Interviewer: The target is a DUF1292 domain-containing protein from Paenibacillus, with this sequence: MELHIQEANMTKNADQSLQGNVVFRLEGYQFPYEISFFSKKGRDWDYSLHFTSESGDEEEFLKLDQRLTDDDDLFDALLDAALEQESEQ

The starting nanobody, numbered sequentially along its chain, is: EVQLQASGGGLVQPGGSLRLSCAASGITVSSYTMSWYRQAPGKQREVVATITRTGYKKYQDSVEGRFTISRDMAKNTVYLQMNSLKPEDTAVYFCNAYTRRGGGLDYWGQGTQVTVSS

The predicted pose of the binder on its target:
Amino acid sequence: MELHIQEANMTKNADQSLQGNVVFRLEGYQFPYEISFFSKKGRDWDYSLHFTSESGDEEEFLKLDQRLTDDDDLFDALLDAALEQESEQ
Amino acid sequence: EVQLQASGGGLVQPGGSLRLSCAASGITVSSYTMSWYRQAPGKQREVVATITRTGYKKYQDSVEGRFTISRDMAKNTVYLQMNSLKPEDTAVYFCNAYTRRGGGLDYWGQGTQVTVSS
Repeated sequence: MELHIQEANMTKNADQSLQGNVVFRLEGYQFPYEISFFSKKGRDWDYSLHFTSESGDEEEFLKLDQRLTDDDDLFDALLDAALEQESEQ
Repeated sequence: EVQLQASGGGLVQPGGSLRLSCAASGITVSSYTMSWYRQAPGKQREVVATITRTGYKKYQDSVEGRFTISRDMAKNTVYLQMNSLKPEDTAVYFCNAYTRRGGGLDYWGQGTQVTVSS
């Protein structure tokens, strides 16, 4: 899996919830994409996938979204990239 | 049947070191986020160290620089190397395995006592 992280951030809110974003390019995909992460208490994580300002491909997006539900290694690599940027509040 | 067996606790003087081990069966440690928690008498259980599936490590502020979490895939075991121990590290230490994708189950081991006193 050839994953290139372009941007990453993670913010801990006052209510202890966490929000993060990662802009990334994955080998085999024509465009970069953005994933957003959210967790109420930092253990269980939800995500959403987005296009970036570089536009994207709808069919590619749907394949990537499906892969994120099936490929735990990709999910965790992206989440850890965001968590490495966590700001202490 | 999943079992997490923590060991390596004991009595040690301030400034000493201990290595805790969490031997897993029924799961592969590299397929889970693994954590060490501790609970001092009268206090809530708190996370001390975590190693994610990709190998990313995070520590509670009070132990960062002194404790190191690691894993040995061949032995299916997670370690907590505890250096420069202080009386406030006295607690029962627990090993935990869980998945970060929502709705996952988690598993807990029995604790091992660590006591730091002169």

Designer: Every structure and binding outcome here is computed by a model, not measured.

Interviewer: With Y56I/Y98S, would the binder hold onto the target more firmly?

Designer: No, less firmly, the prediction says. Binder Tyr56 in CDR2 and Tyr98 in CDR3 give up their rings for smaller side chains. Neither version settles into a reliable pose, so contacts can't explain the drop. The starting design remains the parent, the best so far, on which the next step builds.

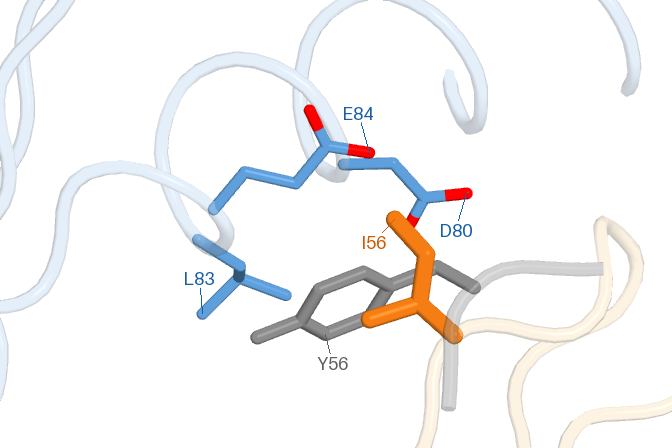
Y56I near target Asp80, Leu83 and Glu84, with the old side chain gray, the new one orange and target residues blue. Each close-up shows one of several predicted models, with close polar atoms joined by dashes; the description keeps to bonds found in a majority of the models.

Interviewer: Is binding worse or better with Y56R/R101G?

Designer: Worse, as modelled. The binder gains an arginine in CDR2 and loses one in CDR3. Its placement on the target is still too uncertain to suggest why, and the parent stays.

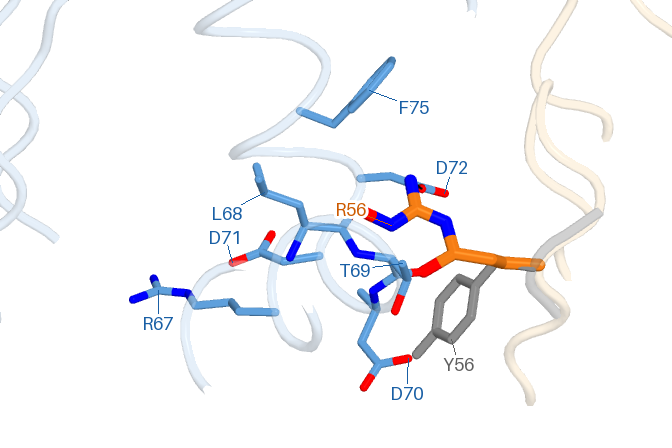
Y56R, with the old binder laid onto the new pose, near target residues Arg67 to Asp72 and Phe75.

Interviewer: Does R100Y make this binder stickier?

Designer: Yes, it is predicted to be far stickier, and a well-defined pose appears. In CDR3, Tyr100 pairs its backbone with that of target Trp45 through a hydrogen bond. It also lies against Trp45 and the target's helical residues Asp76, Leu79, Asp80 and Leu83, and hydrogen-bonds to Asp80. Tyrosine seems to suit this mixed patch, offering a ring for the greasy side chains and a hydroxyl for the acid. This becomes the parent.

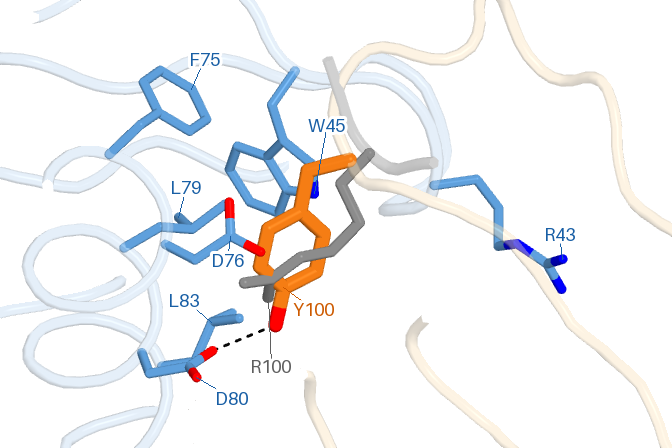
R100Y among target Trp45, Asp76, Leu79, Asp80 and Leu83.

Interviewer: Does N96L strengthen the binder's hold?

Designer: Yes, it strengthens predicted binding. Asn96, at the base of CDR3, only grazes target Arg43, while leucine rests against it. Arginine has a hydrocarbon stem beneath its charged tip, which may favor a nonpolar neighbor. Leu96 is carried forward.

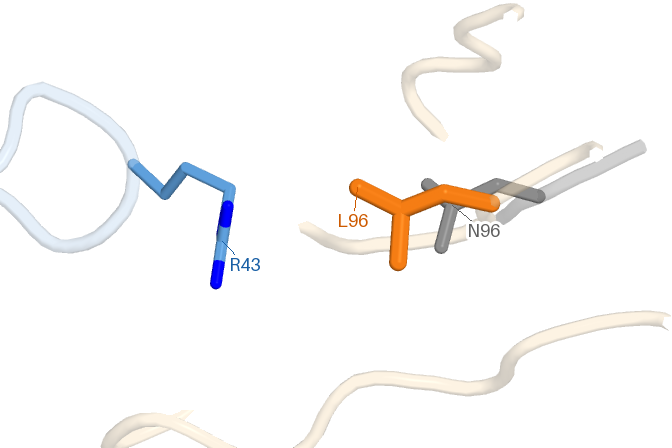
N96L beside target Arg43.

Interviewer: Consider T33V/G102I. Does it raise, lower or preserve binding?

Designer: It raises it in the model, and both mutations are kept. Position 33 in CDR1 has no lasting contact either way. In CDR3, Gly102 has a backbone hydrogen bond to target Asp44, whereas Ile102 packs against Asp44, Trp45 and Asp46. Binder Gly103 also loses its backbone bond to Asp44, and binder Arg101 gains contact with target Thr69. The added packing plausibly outweighs the lost bonds, but neither mutation can be credited alone.

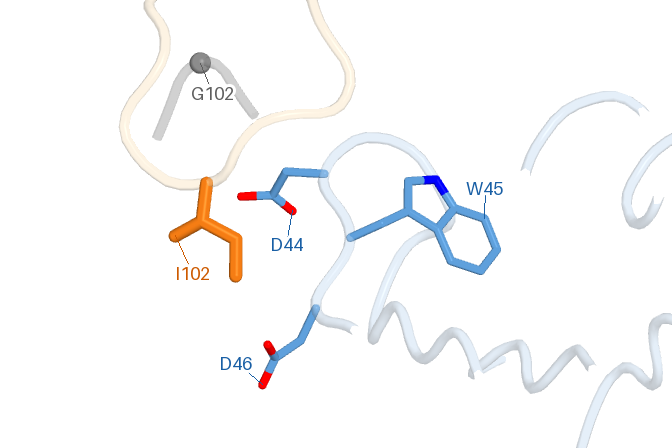
G102I beside target Asp44, Trp45 and Asp46, with the old binder laid onto the new pose.

Interviewer: Would the binder grip more firmly with Y56L/Y98L/I102V?

Designer: No, the expected grip is far weaker. In the parent, Tyr56 leans on target Leu83 and Glu84, Tyr98 on Arg43, and Ile102 on Asp44 through Asp46. Each replacement is smaller, and the pose becomes unreliable. Lost packing is a likely cause, though the blame can't be divided. The parent stays.

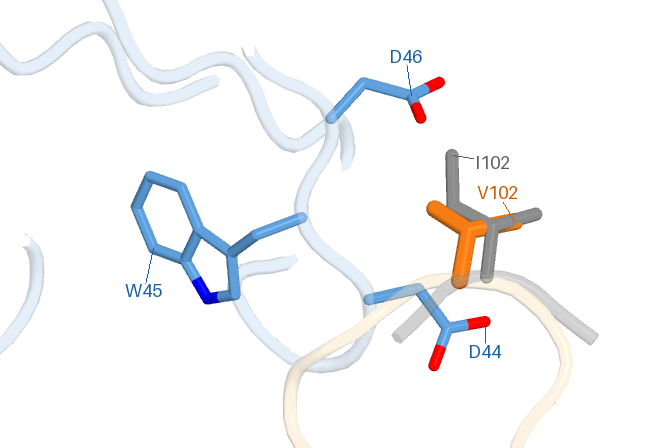
I102V beside target Asp44, Trp45 and Asp46.

Interviewer: Is binding worse or better with Y100F?

Designer: Far worse, by prediction, so Tyr100 stays. Phenylalanine keeps the backbone bond to target Trp45 and much of the packing. But it loses the hydrogen bond to Asp80 and contact with Asp80 and Phe75, both of which the parent's tyrosine touches. Framework Tyr37 of the binder also loses its hydrogen bond to target Arg43. Only a hydroxyl is removed, so that group appears to help seat the binder.

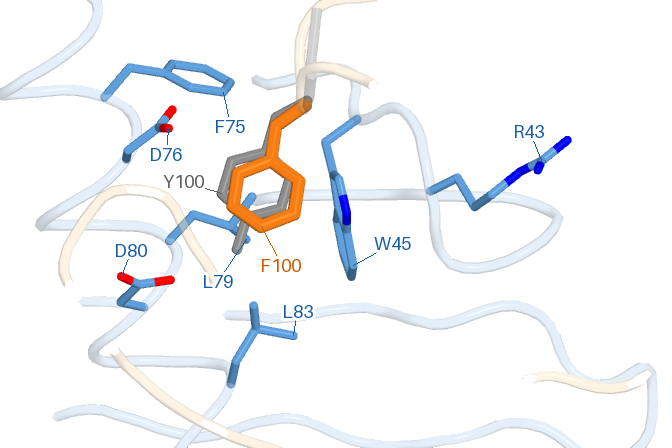
Y100F among target Trp45, Phe75, Leu79, Asp80 and Leu83.

Interviewer: Does T28S/S31D/L105P make the binder stickier?

Designer: Yes, stickier in the model, and this is the new parent. Binder positions 28 and 31 in CDR1 and 105 in CDR3 have no persistent contact with the target before or after, so contacts don't explain the gain. Proline restricts the backbone and might steady CDR3, but that is conjecture, with the mutations arriving together.

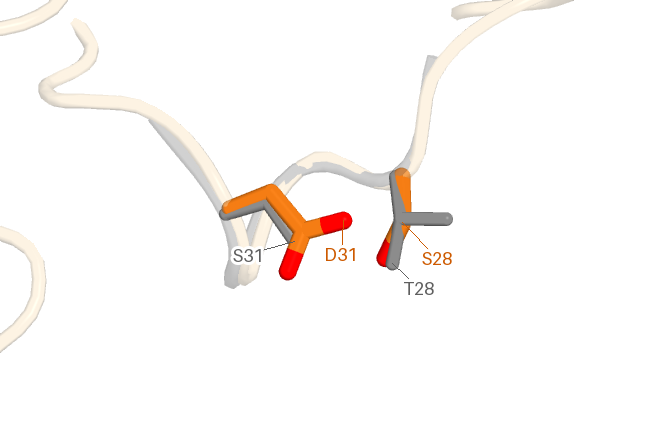
T28S and S31D, with no target residue close enough to be drawn.

Interviewer: Does Y100H strengthen the hold?

Designer: No, predicted binding gets much weaker, and the parent stays. Histidine keeps the backbone bond to target Trp45, but its packing shrinks to Trp45 and Leu79, and it hydrogen-bonds to Asp76 instead of Asp80. The link from binder Tyr37 to target Arg43 goes too. This smaller, more polar ring seems unable to span the patch.

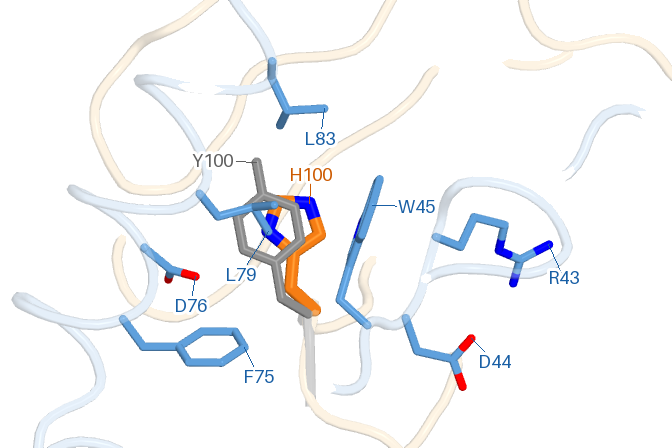
Y100H among target Trp45, Phe75, Asp76, Leu79 and Leu83.

Interviewer: Consider Y56F. Does it raise, lower or preserve binding?

Designer: It roughly preserves computed binding. Phenylalanine lies on target Leu83 and Glu84 just as tyrosine does, which suggests this CDR2 hydroxyl is dispensable. With no clear gain, the parent keeps Tyr56.

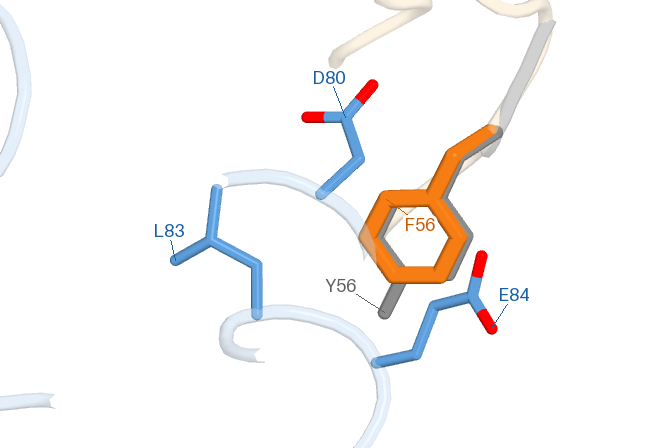
Y56F near target Asp80, Leu83 and Glu84.

Interviewer: With Y98K, would the binder hold on more firmly?

Designer: No, far less firmly, the model says. Binder Tyr98 rests against target Arg43, and with lysine there is no dependable pose. Trading a flat ring for a positive charge beside arginine probably costs packing and adds repulsion. Tyr98 stays.

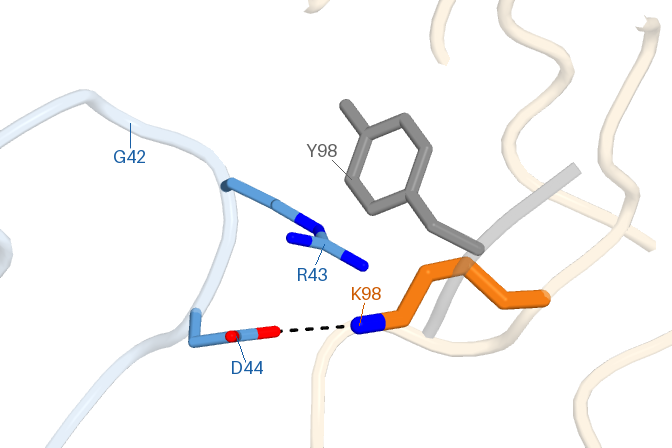
Y98K near target Gly42, Arg43 and Asp44.

Interviewer: Is binding worse or better with Y100W/I102T?

Designer: Much worse, as predicted, and neither is kept. Binder Trp100 retains most of tyrosine's contacts, including hydrogen bonds to target Trp45 and Asp80. It reaches Arg43 but no longer packs on Asp80. Binder Thr102 exchanges isoleucine's packing for hydrogen bonds to Asp46 and the Trp45 backbone, and binder Tyr37 lets go of Arg43. Either the bulkier ring or the lost nonpolar contact could be responsible.

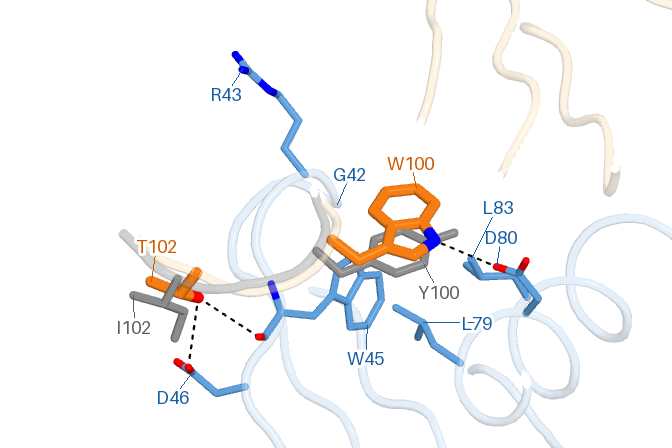
Y100W and I102T near target Arg43, Trp45, Asp46, Leu79 and Asp80.

Interviewer: Does R101Y make the binder stickier?

Designer: No, it is modelled as far less sticky. Binder Arg101 forms a salt bridge with target Asp72, hydrogen-bonds to the Leu68 backbone, and packs against Thr69 and Phe75. Tyrosine gives up all of that and merely brushes Asp44, while binder Tyr37 again loses its bond to Arg43. This acidic site seems to favor arginine's reach and charge, so the parent stays.

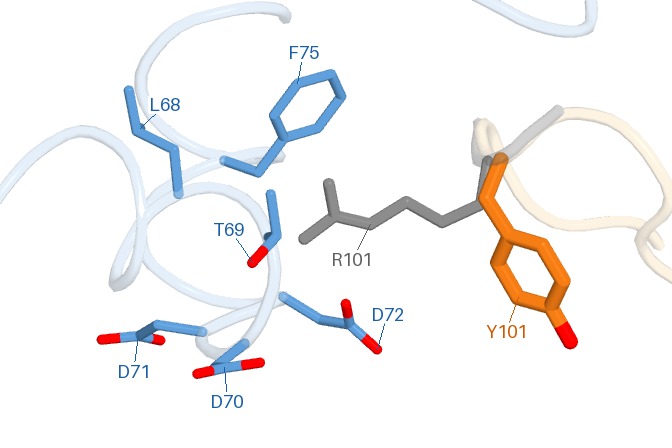
R101Y near target Leu68, Thr69, Asp72 and Phe75.

Interviewer: Does T52I/L96F strengthen the hold?

Designer: No, expected binding gets far weaker, and the pose turns uncertain. Thr52 in CDR2 touches target Asp80 and hydrogen-bonds to it, a bond isoleucine's side chain can't make. Phenylalanine may also be too bulky where binder Leu96 meets target Arg43. The effects can't be separated, and both mutations are dropped.

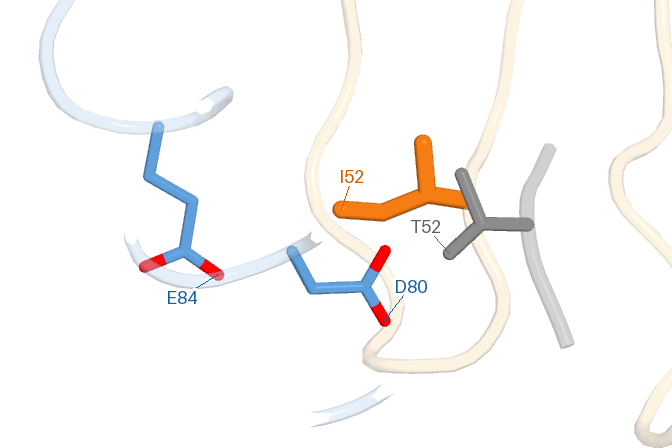
T52I near target Asp80 and Glu84.

Interviewer: Consider T54S/Y56R/L96N. Does it raise, lower or preserve binding?

Designer: It lowers predicted binding sharply, so the parent stays. Thr54 in CDR2 packs on target Asp76 and hydrogen-bonds to Asp80, while serine only skims Asp80. Binder Arg56 leaves Leu83 and Glu84 for a salt bridge with Asp80, and binder Asn96 hydrogen-bonds to Arg43 instead of packing against it. Binder Ile102 gains a backbone bond to target Trp45, but Thr52 loses its hold on Asp80 and Tyr100 stops packing there. The new polar links apparently don't repay the lost packing and the disruption around Asp80.

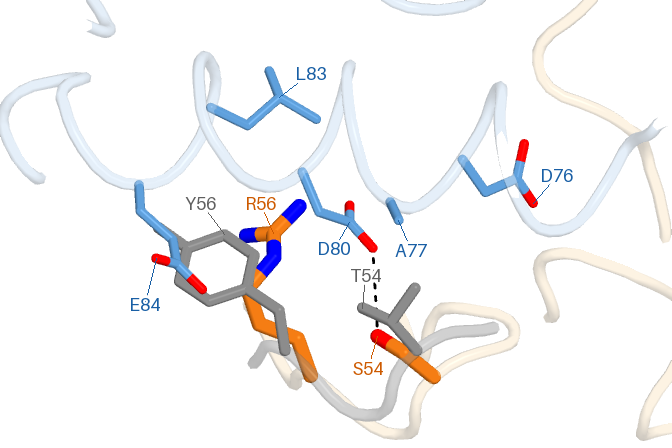
Y56R and T54S near target Asp76, Asp80, Leu83 and Glu84.

Interviewer: Would T52R give a firmer grip?

Designer: No, a far looser one in the prediction. Binder Thr52 sits against target Asp80 with a hydrogen bond, and with arginine the model finds no trustworthy pose. Opposite charges attract, but this spot probably lacks room for such a long side chain. Thr52 stays.

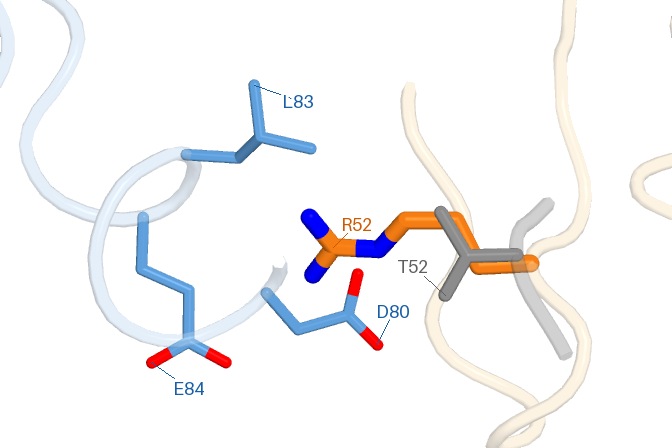
T52R near target Asp80, Leu83 and Glu84.

Interviewer: Is binding worse or better with Y100R?

Designer: Far worse, as computed. Restoring the original arginine keeps the backbone bond to target Trp45 and makes salt bridges with Asp76 and Asp80, but its packing narrows to Trp45 and Leu79. Binder Tyr56 gains contact with Asp80, while binder Tyr37 and Leu96 both lose Arg43. Charge pairing seems a poor substitute for tyrosine's fit, and the parent stays.

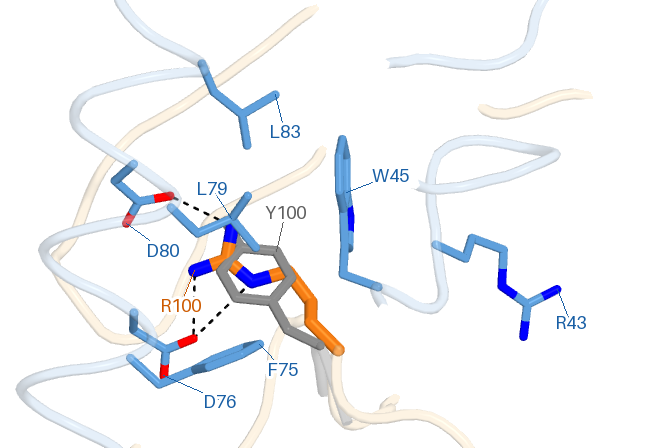
Y100R among target Trp45, Asp76, Leu79, Asp80 and Leu83.

Interviewer: Which design comes out best overall?

Designer: The one carrying T28S/S31D/T33V/N96L/R100Y/G102I/L105P. It is predicted to bind far better than the start, with a confidently modelled interface. Its sequence is: EVQLQASGGGLVQPGGSLRLSCAASGISVSDYVMSWYRQAPGKQREVVATITRTGYKKYQDSVEGRFTISRDMAKNTVYLQMNSLKPEDTAVYFCLAYTYRIGGPDYWGQGTQVTVSS

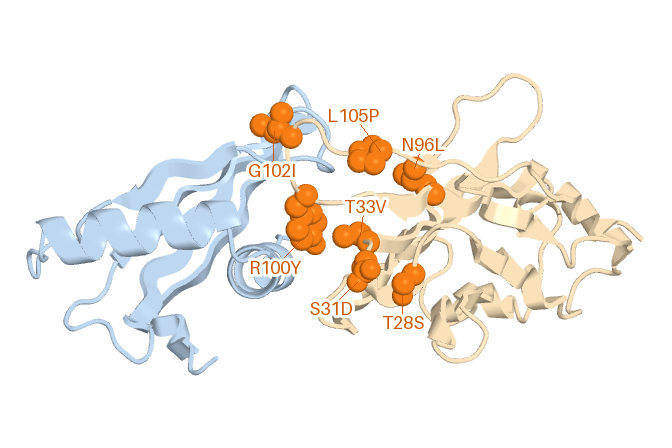
The whole final complex, with the target pale blue, the binder pale orange and side chains that differ from the start as orange spheres.

Interviewer: What does this target want from a binder?

Designer: The predictions favor tyrosine at binder position 100, with its ring against target Trp45, Phe75, Leu79 and Leu83 and a hydrogen bond to Asp80. Phenylalanine, histidine and arginine all fall far short there. That same target aspartate also takes hydrogen bonds from the binder's small, polar Thr52 and Thr54.

Around target Arg43, the favored binder offers packing from Leu96 and Tyr98, a hydrogen bond from Tyr37 and a salt bridge from Asp106. Its Ile102 covers target Asp44 through Asp46, and either tyrosine or phenylalanine at 56 suits target Leu83 and Glu84.

Positive charge is favored at binder Arg101, facing target Asp72. Binder Arg53 also pairs with target Asp73 and Asp76, and Lys58 with Glu86, though no step probes those. The predictions argue against adding it wherever the target looks acidic: arginine at 52 or 100 and lysine at 98 each sharply weaken modelled binding. They favor keeping close packing and the hydrogen bonds to Asp80 over trading them for new salt bridges.